The target is a stress responsive protein from Bacteroidota. The site considered here spans a helical stretch, the neighbouring strands and nearby loops, and it mixes hydrophobic side chains with polar and charged ones.

Target sequence: MIRHIVMFKLKQEYSAEEKAKYAAEIKEKLVMLPAKIPVIKKYEVGLDVLQTDRSYDIVLIAEFEDIKALDKYTVHPDHQEAVVLIRKHRNEIAVLDYKF

The starting binder is an antibody Fv: VH: EVQLQESGPSLVKPSQTLSLTCSVTGDSRNSYYWSWIRKFPGNKLEYMGYILYSGLAVYHPSLKSRISITRDTSKNQHYLQLSSVTTEDTATYYCANDQGDYWGEGTLVTVSA VL: DIVLTQSPATLSVTPGDSVSLSCRASQSTKSYLHWYQQKSHESPRLLIKYDNELNSGIPSRFSGSGSGTDFTLSINSVETEDFGMYFCQQDSGFPFTFGGGTKLEIK

The predicted pose of the binder on its target:
């Protein structure tokens, strides 16, 4: 099993209202993916609640059977549409992939 | 801020493999993928494909049978290989980041007997 | 594939003129249409992103407008350094594609 963890930090010039709007839009796009992409075993999207200087804004936590399944998810057209939306609004991205 | 630089042979013979290197310097941690783009004589641009931070590459369907994009994370480099080249592959080749705000200087590759 | 058609192919102007360059998409690019400038022997330079957002460091005489399938790049009072090629590019759907370009040249 592979656990895929991605965190996004939205553009720092966004107001708090803009960050909330865009984070909700990104979450909505992401949570639709498990129904469209069969290789997803587990899938969770969370929005940050503390909003400190150390905080990211959005986290994705997903599980896949193996690296081949993660690759199928990565290139899936519906995932690519989400990536384009995220790229428009993000300033930073952090990623961790591990076996368990 | 990142800097990109393409390198490789400027002349390749037909039927051979074109091989280029993109060297990335500066803070590249925020890039999700790295692209290869080429500009043909006559100012036509073609998006050839990209390589993700994970090493997974995605290719333009028209090139899929003869293109390979790979990387070496320890050198902060990624590589383009295009096999079975013809004179139609003569172009200036660029690498770029995912946001499109950083491009290499480009390298002209001529395919000629 | 999303085909981007730019017009005119060549636009000859005098410095100080204001100009508009057209890009038409074969299907909606949603909000993922970008504009690049490329001068001779230089790399492409990102001018406008996401239809109408001015990229950092780009002069305010450049602006983007339009949505869906019809887009315009406007240059208010062209300066001598603005002559060169202009390309629209979409990344709403793979393969990502470029328009055929408009050459902005001195009259």
């Amino acid at each position: 099993m592979i656990r895929h963890i991605v965190m996004f930090k939205l553009k720092q010039e966004y107001s708090a209202e803009e960050k909330a709007k865009y984070a909700a839009e990104i979450k909505e796009k992401l949570v639709m993916l498990p129904a469209k992409i069969p290789v997803i075993k587990k899938y969770e999207v969370g929005l940050d609640v503390l909003q400190t200087d150390r905080s990211y804004d959005i986290v994705l936590i997903a599980e896949f059977e193996d690296i081949k399944a993660l690759d199928k998810y990565t290139v899936h057209p519906d995932h690519q549409e989400a990536v384009v939306l995220i790229r428009k609004h993000r300033n930073e991205i952090a990623v961790l992939d591990y076996k368990f | 801020e990142v800097q990109l630089q393409e390198s490789g042979p400027s002349l390749v013979k037909p039927s051979q493999t074109l091989s280029l290197t993109c060297s990335v310097t500066g803070d590249s941690r925020n890039s999700y993928y790295w692209s290869w783009i080429r500009k043909f004589p006559g100012n036509k641009l073609e998006y050839m494909g990209y390589i993700l931070y994970s090493g997974l590459a995605v290719y333009h369907p028209s090139l899929k049978s003869r293109i390979s994009i790979t990387r070496d994370t320890s050198k902060n480099q990624h590589y383009l290989q295009l096999s079975s080249v013809t004179t139609e592959d003569t172009a200036t080749y660029y690498c770029a980041n995912d946001q499109g705000d950083y491009w290499g200087e480009g390298t002209l590759v001529t395919v000629s007997a | 594939d999303i085909v981007l058609t730019q017009s005119p192919a060549t636009l000859s102007v005098t410095p100080g003129d204001s100009v508009s360059l057209s890009c038409r998409a074969s299907q909606s690019t949603k909000s993922y249409l970008h504009w690049y400038q490329q001068k001779s022997h230089e790399s492409p330079r990102l001018l406008i992103k996401y239809d109408n957002e001015l990229n950092s460091g780009i002069p305010s005489r450049f602006s983007g407008s339009g949505s869906g399938t019809d887009f315009t790049l406007s240059i208010n009072s062209v300066e001598t350094e603005d002559f060169g090629m202009y390309f629209c590019q979409q990344d709403s759907g793979f393969p990502f594609t470029f328009g055929g370009g408009t050459k902005l040249e001195i009259k």

Binder residues are marked HC (heavy chain) or LC (light chain), and unmarked residues belong to the target. Numbering runs sequentially along each chain and follows no antibody scheme. Every structure here is predicted, and every verdict on binding is computed from those models rather than measured. Each trial makes one mutation in the current lead, which at first is the starting design.

## Trial 1: LC p.Tyr50Gln

LC Tyr50, in CDR-L2, lies against target Lys88 and hydrogen bonds to its backbone. With glutamine in its place, the predicted effect is strongly negative. The variant cannot be placed reliably on the target, so its contacts are unknown. Glutamine can still form hydrogen bonds, which suggests that the broad aromatic ring is what is missed.

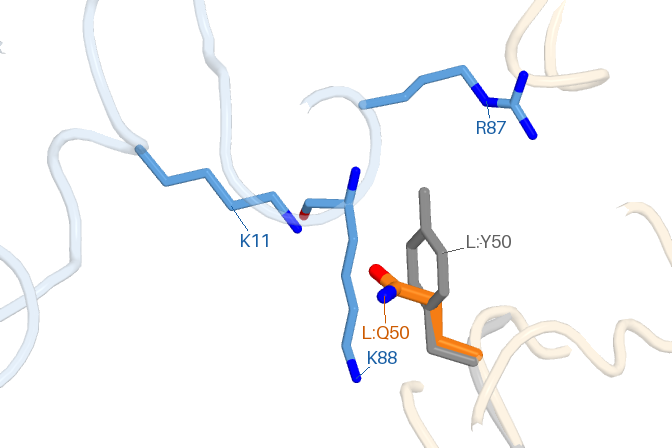
LC p.Tyr50Gln is laid onto the earlier design's pose near Lys11, Arg87 and Lys88, with the old side chain gray, the new one orange and target residues blue. Dashes in these pictures mark polar contacts in a single prediction; the description keeps to bonds found in a majority of the models.

## Trial 2: HC p.Tyr53Leu

In CDR-H2, HC Tyr53 rests on Val95 in a target strand. Leucine here is predicted to diminish binding sharply, and no dependable binding orientation emerges. Although leucine is a natural partner for valine, hydrophobic character alone apparently cannot replace tyrosine's reach and polar tip.

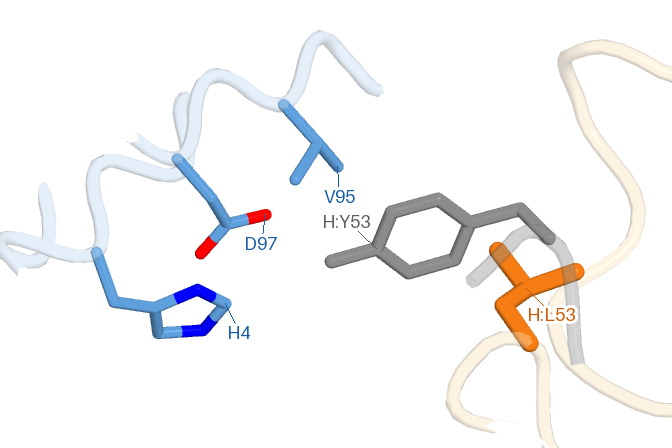
HC p.Tyr53Leu is shown with target His4, Val95 and Asp97.

## Trial 3: HC p.Arg29Ser

HC Arg29, in CDR-H1, only grazes Ile93. Changing it to serine leaves predicted binding about the same, and the current lead stays. Serine is just as peripheral, which probably explains the tolerance, although a hydrogen bond from HC Tyr50 to Gln80 disappears.

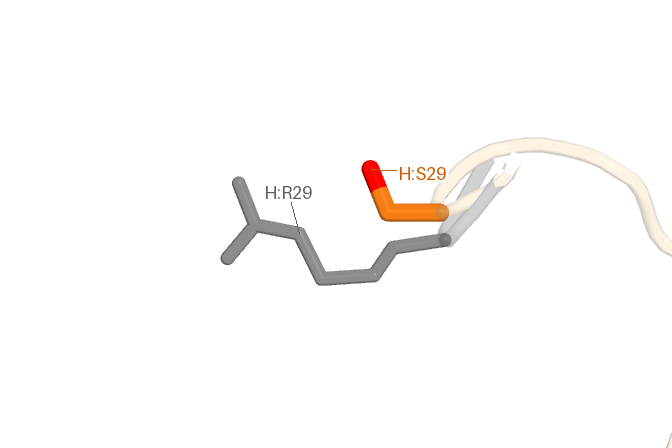
HC p.Arg29Ser has no target residue near enough to be drawn.

## Trial 4: HC p.Leu56Ala

HC Leu56, in CDR-H2, contacts the helical residues Asp71, Thr74 and Val75. The alanine variant is a better predicted binder and becomes the current lead.

Alanine keeps only the Asp71 contact, and LC Tyr32 loses touch with Leu85. However, HC Asn30 gains a hydrogen bond to the Ile93 backbone, HC Tyr53 bonds to Asp97, and HC Val58 meets Val75. Removing bulk may let the heavy chain settle more favorably across the site.

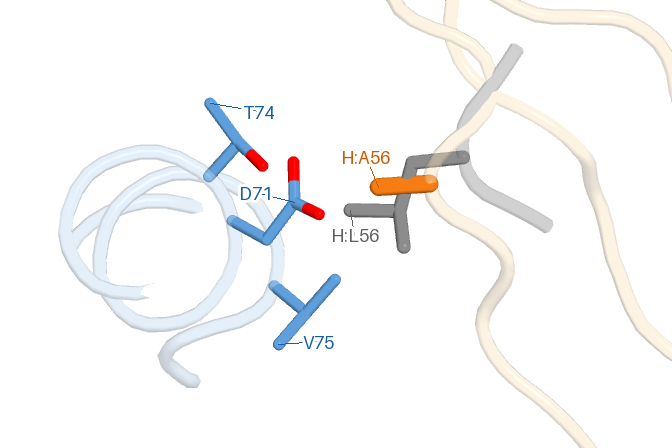
HC p.Leu56Ala appears beside target Asp71, Thr74 and Val75.

## Trial 5: LC p.Ser31Arg

LC Ser31, in CDR-L1, makes marginal contact with Lys88. The predicted effect of arginine is negative. It forms a salt bridge with Glu81, but the antibody sits in a different pose. A long, positive side chain near Lys88 may disfavor the earlier arrangement.

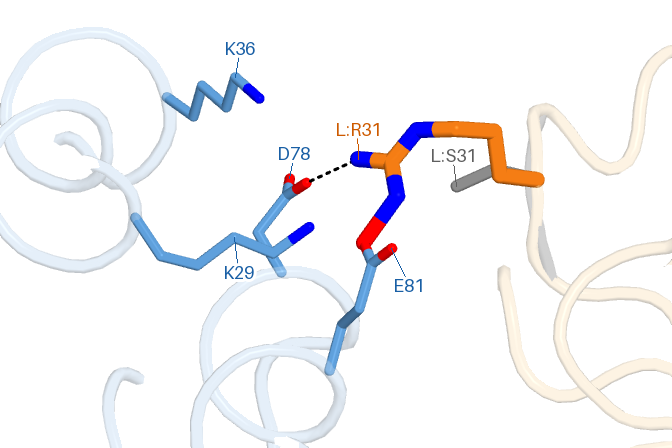
LC p.Ser31Arg is shown with the old binder laid onto the new pose, near target Lys29, Lys36, Asp78 and Glu81.

## Trial 6: HC p.Tyr50Arg

HC Tyr50, in CDR-H2, hydrogen bonds to Gln80. Arginine makes no appreciable difference to predicted binding and is not kept. It preserves that bond, so either polar side chain seems adequate, even though HC Tyr53 loses its bond to Asp97 and HC Ala56 parts from Asp71.

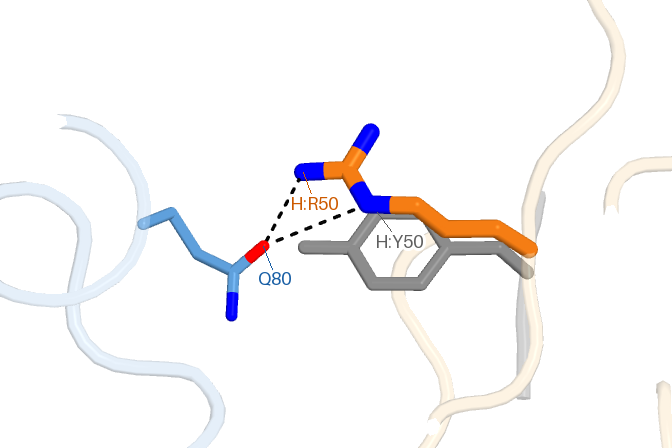
HC p.Tyr50Arg is drawn with target Gln80.

## Trial 7: HC p.Ser54Asn

HC Ser54, in CDR-H2, scarcely reaches Asp71 and Thr74. Asparagine is predicted to boost binding greatly, and this variant, which also carries HC Ala56, becomes the current lead.

The new residue hydrogen bonds to Asp71 and Thr74 and sits closely against the latter. Elsewhere, HC Tyr33 gains contact with Val83, HC Leu52 with Val75, and HC Tyr53 with His4. The longer amide side chain probably spans a gap that serine cannot, steadying the loop against the helix.

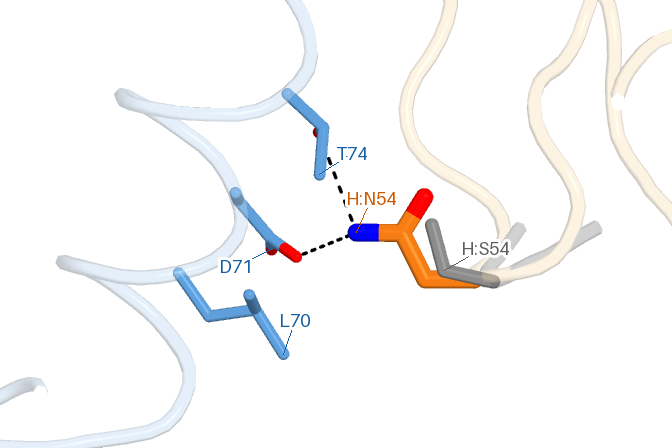
HC p.Ser54Asn appears with target Leu70, Asp71 and Thr74.

## Trial 8: HC p.Asn30Arg

HC Asn30, in CDR-H1, lies against Glu92, hydrogen bonds to the Ile93 backbone, and bonds to Arg90 through its own backbone. The arginine variant is a much poorer predicted binder.

Arginine adds hydrogen bonds to Asn91 and a salt bridge with Glu92, but the Ile93 bond is gone, as is the contact of HC Leu52 with Val75. A short amide fitted to the strand backbone seems to be worth more than the added polar contacts.

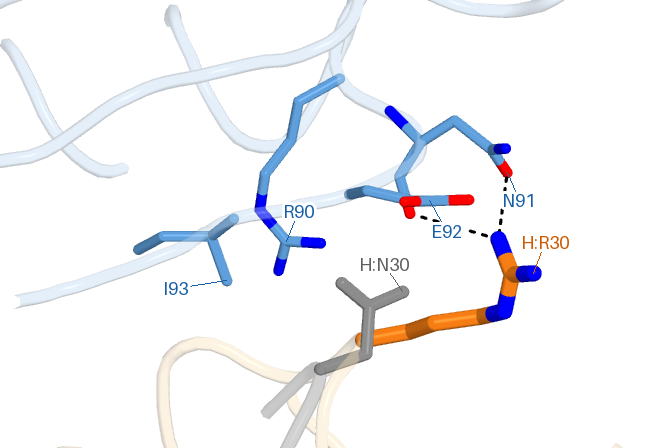
HC p.Asn30Arg is shown alongside target Arg90, Asn91, Glu92 and Ile93.

## Trial 9: LC p.Asp91Asn

LC Asp91, in CDR-L3, forms a salt bridge with Arg87. Asparagine, similar in shape but neutral, has a strongly negative predicted effect. The placement of the antibody becomes uncertain. Since little changes besides charge, the pairing with Arg87 is likely an anchor.

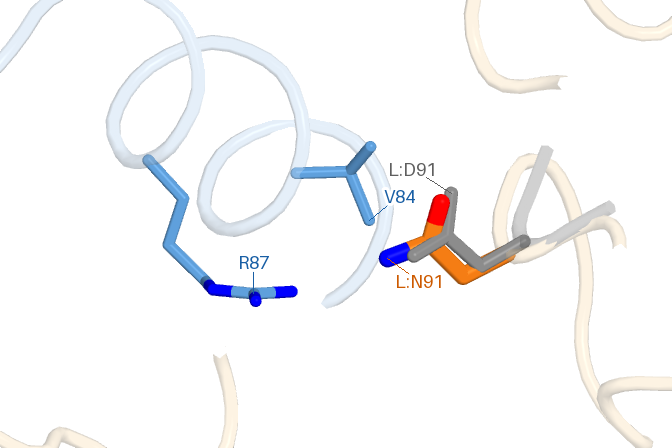
LC p.Asp91Asn is drawn near target Val84 and Arg87.

## Trial 10: HC p.Tyr32Ser

HC Tyr32, in CDR-H1, nestles against His79, Val83 and Ile93, spanning helix and strand. Serine is predicted to diminish binding severely. It hydrogen bonds to Arg90 but gives up the ring's contacts, and among other shifts HC Tyr53 loses its hold on His4. A small polar residue presumably leaves this largely hydrophobic patch unfilled.

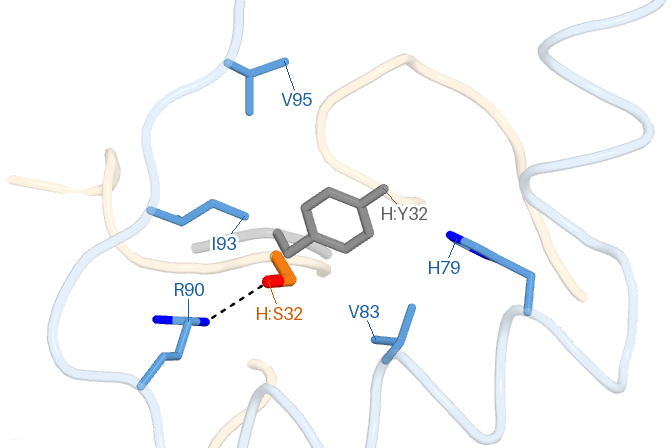
HC p.Tyr32Ser appears among target His79, Val83, Arg90, Ile93 and Val95.

## Trial 11: HC p.Tyr53Leu

The mutation of trial 2 recurs in a new setting, where HC Tyr53 lies against His4, Val95 and Asp97 and hydrogen bonds to His4 and Asp97. The result is again a far poorer predicted binder. Leucine retains only Val95, and the losses nearby include the bond from HC Asn30 to Ile93. Lacking the ring and hydroxyl, it probably cannot engage the polar residues around the valine.

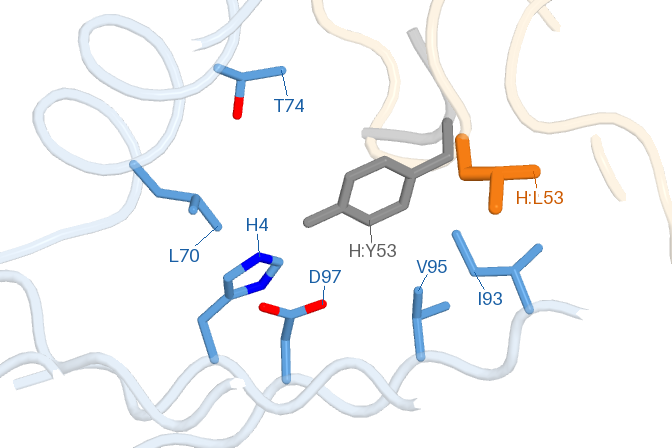
HC p.Tyr53Leu is shown with target residues including His4, Ile93, Val95 and Asp97.

## Trial 12: HC p.Asp98Pro

In CDR-H3, HC Asp98 makes a salt bridge with Arg90 and uses its backbone to hydrogen bond to Arg87. For proline, the predicted effect is strongly negative, and the modelled complex is too uncertain to interpret. Proline both removes the charge and restricts the backbone, so either change could be responsible.

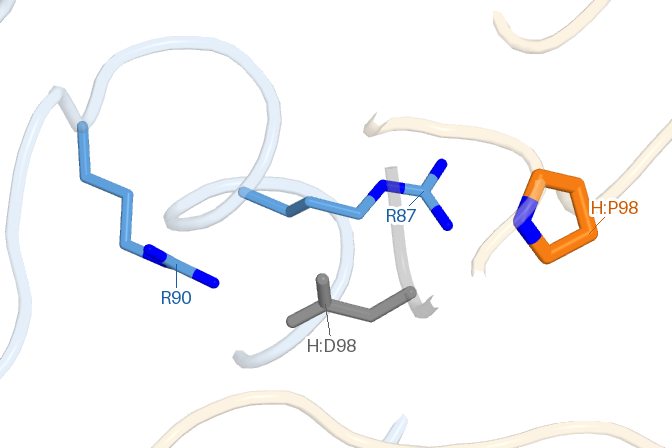
HC p.Asp98Pro is laid onto the earlier design's pose beside target Arg87 and Arg90.

## Trial 13: HC p.Asn30Met

Methionine now replaces HC Asn30, the partner of Arg90, Glu92 and the Ile93 backbone. The mutation is predicted to diminish binding greatly. Contacts with Arg90 and Glu92 survive, but the Ile93 bond does not, and heavy chain packing against His4, Val75 and His79 is lost. Arginine also forfeits the Ile93 bond, which strengthens the inference that it matters.

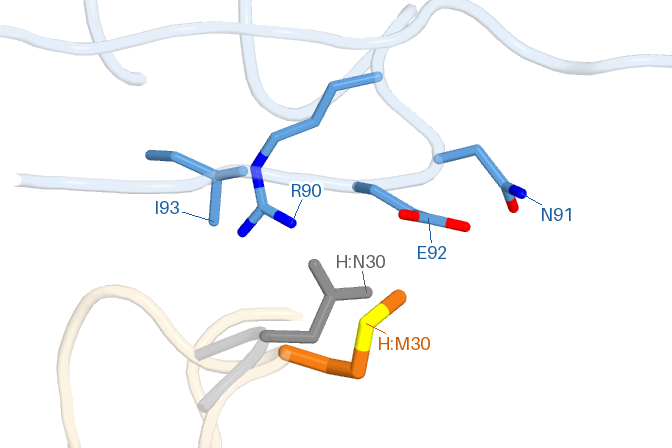
HC p.Asn30Met appears next to target Arg90, Asn91, Glu92 and Ile93.

## Trial 14: LC p.Ser31Asp

LC Ser31, which just brushes Lys88, changes to aspartate. The predicted effect is neutral, and the current lead is unchanged. A salt bridge with Lys88 does form, but it may only repay the cost of stripping water from the charges. This position seems to accept an acid more readily than arginine.

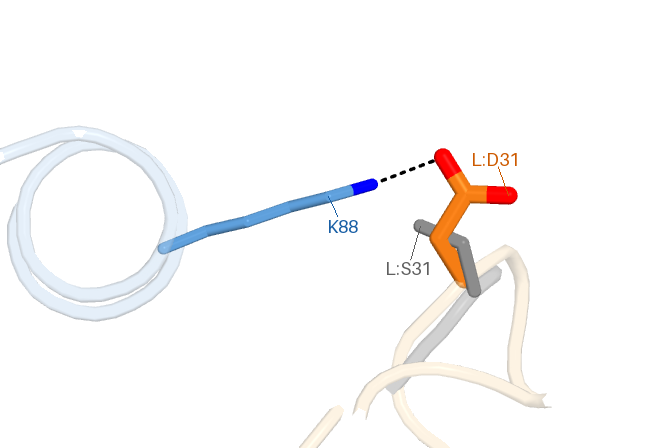
LC p.Ser31Asp is drawn with target Lys88.

## Trial 15: HC p.Leu52Phe

HC Leu52, in CDR-H2, leans on Thr74 and Val75. The predicted effect of phenylalanine is positive, and the variant becomes the current lead.

The ring keeps Thr74 and trades Val75 for Val83, while HC Ala56 meets Thr74 and HC Val58 meets Gln80. Some contacts lapse, including the bond from HC Asn54 to Asp71. Extending a larger hydrophobic surface to Val83 plausibly outweighs these losses.

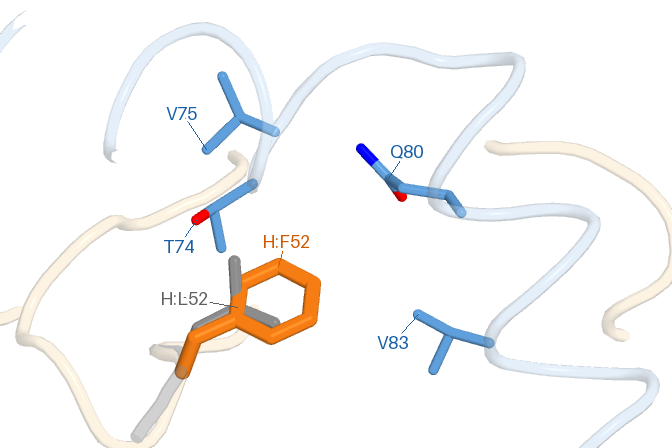
HC p.Leu52Phe is shown among target Thr74, Val75, Gln80 and Val83.

## Trial 16: HC p.Tyr53Pro

HC Tyr53 now hydrogen bonds to His4 and Asp97 and rests against Val95 and Asp97. Proline gives a poorer predicted binder. It makes no persistent target contact, and HC Asn30 shifts from Ile93 to Asn91. As with leucine, the likely cause is the loss of tyrosine's reach across the strands.

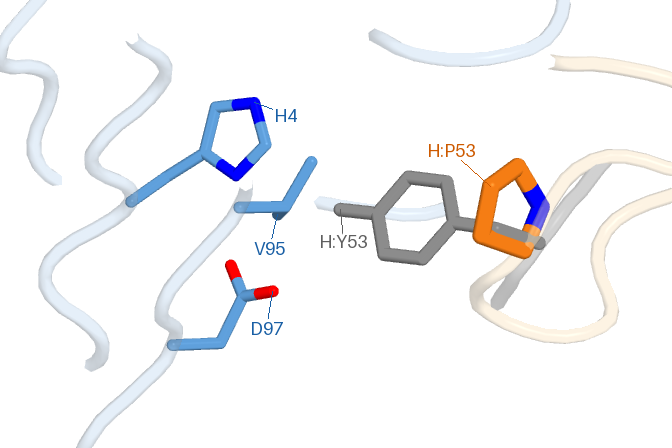
HC p.Tyr53Pro appears with target His4, Val95 and Asp97.

## Trial 17: HC p.Phe52Tyr

HC Phe52 contacts Thr74 and Val83, and tyrosine adds a hydroxyl to its ring. Predicted binding is essentially unchanged, so phenylalanine stays. Tyrosine touches Thr74 and His79, suggesting that either aromatic ring can find a comparable fit along the helical surface.

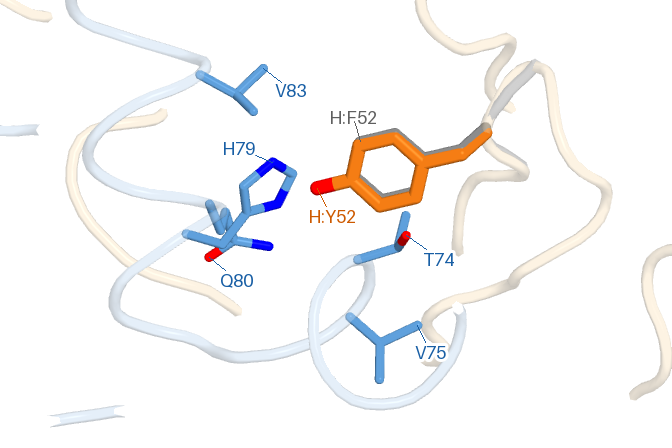
HC p.Phe52Tyr is drawn with target Thr74, Val75, His79, Gln80 and Val83.

## Trial 18: LC p.Lys30Tyr

LC Lys30, in CDR-L1, forms a salt bridge with Glu81 in the starting design but hardly reaches it in the current lead. Tyrosine is predicted neither to boost nor to diminish binding, and it is not adopted. It finds no lasting partner, so this position probably contributes little.

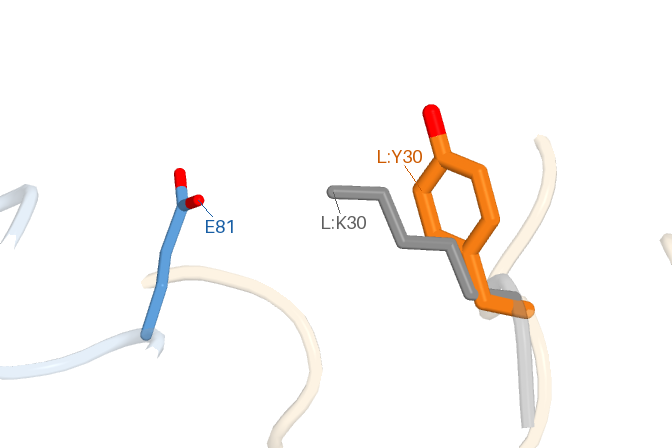
LC p.Lys30Tyr is shown near target Glu81.

## The resulting design

The best design overall comes from trial 15 and carries HC p.Leu52Phe, HC p.Ser54Asn and HC p.Leu56Ala, all in CDR-H2. It is a far better predicted binder than the starting design, and its interface is modelled with confidence.

Final sequence: VH: EVQLQESGPSLVKPSQTLSLTCSVTGDSRNSYYWSWIRKFPGNKLEYMGYIFYNGAAVYHPSLKSRISITRDTSKNQHYLQLSSVTTEDTATYYCANDQGDYWGEGTLVTVSA VL: DIVLTQSPATLSVTPGDSVSLSCRASQSTKSYLHWYQQKSHESPRLLIKYDNELNSGIPSRFSGSGSGTDFTLSINSVETEDFGMYFCQQDSGFPFTFGGGTKLEIK

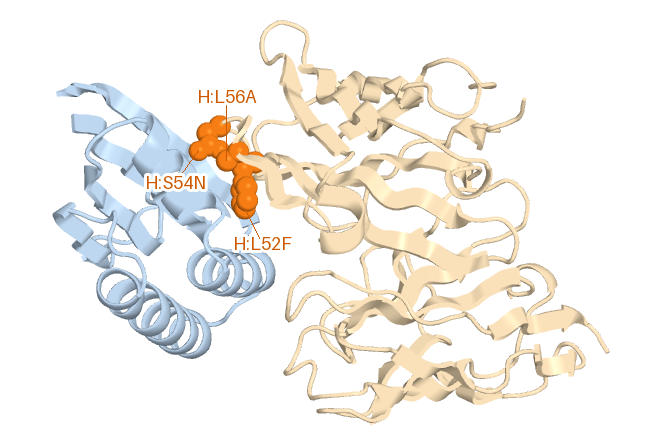
The whole final complex shows the target in pale blue and the binder in pale orange, with side chains that differ from the start as orange spheres.

## What this target wants from a binder

Along the helical surface from Asp71 to Val83, the predictions favor an aromatic ring at HC 52, an asparagine at HC 54 that hydrogen bonds to Thr74, and a small side chain at HC 56. Toward the strands, they favor HC Tyr32 over Val83 and Ile93, HC Tyr53 across His4, Val95 and Asp97, and HC Asn30 bonded to the Ile93 backbone.

The basic patch of Arg87, Lys88 and Arg90 is best met, in these models, by the acidic LC Asp91 and HC Asp98, together with the ring of LC Tyr50. Positions HC 29, HC 50 and LC 30 tolerate the replacements tried.

The predictions argue against removing the rings at HC 32, HC 53 or LC 50, neutralizing LC 91, and placing proline at HC 53 or HC 98. They also disfavor long side chains at HC 30 and arginine at LC 31. None of the newly introduced salt bridges improves predicted binding. The gains come from adjusting side chain size and hydrogen bonding in CDR-H2 while the charge pairs with Arg87 and Arg90 stay intact.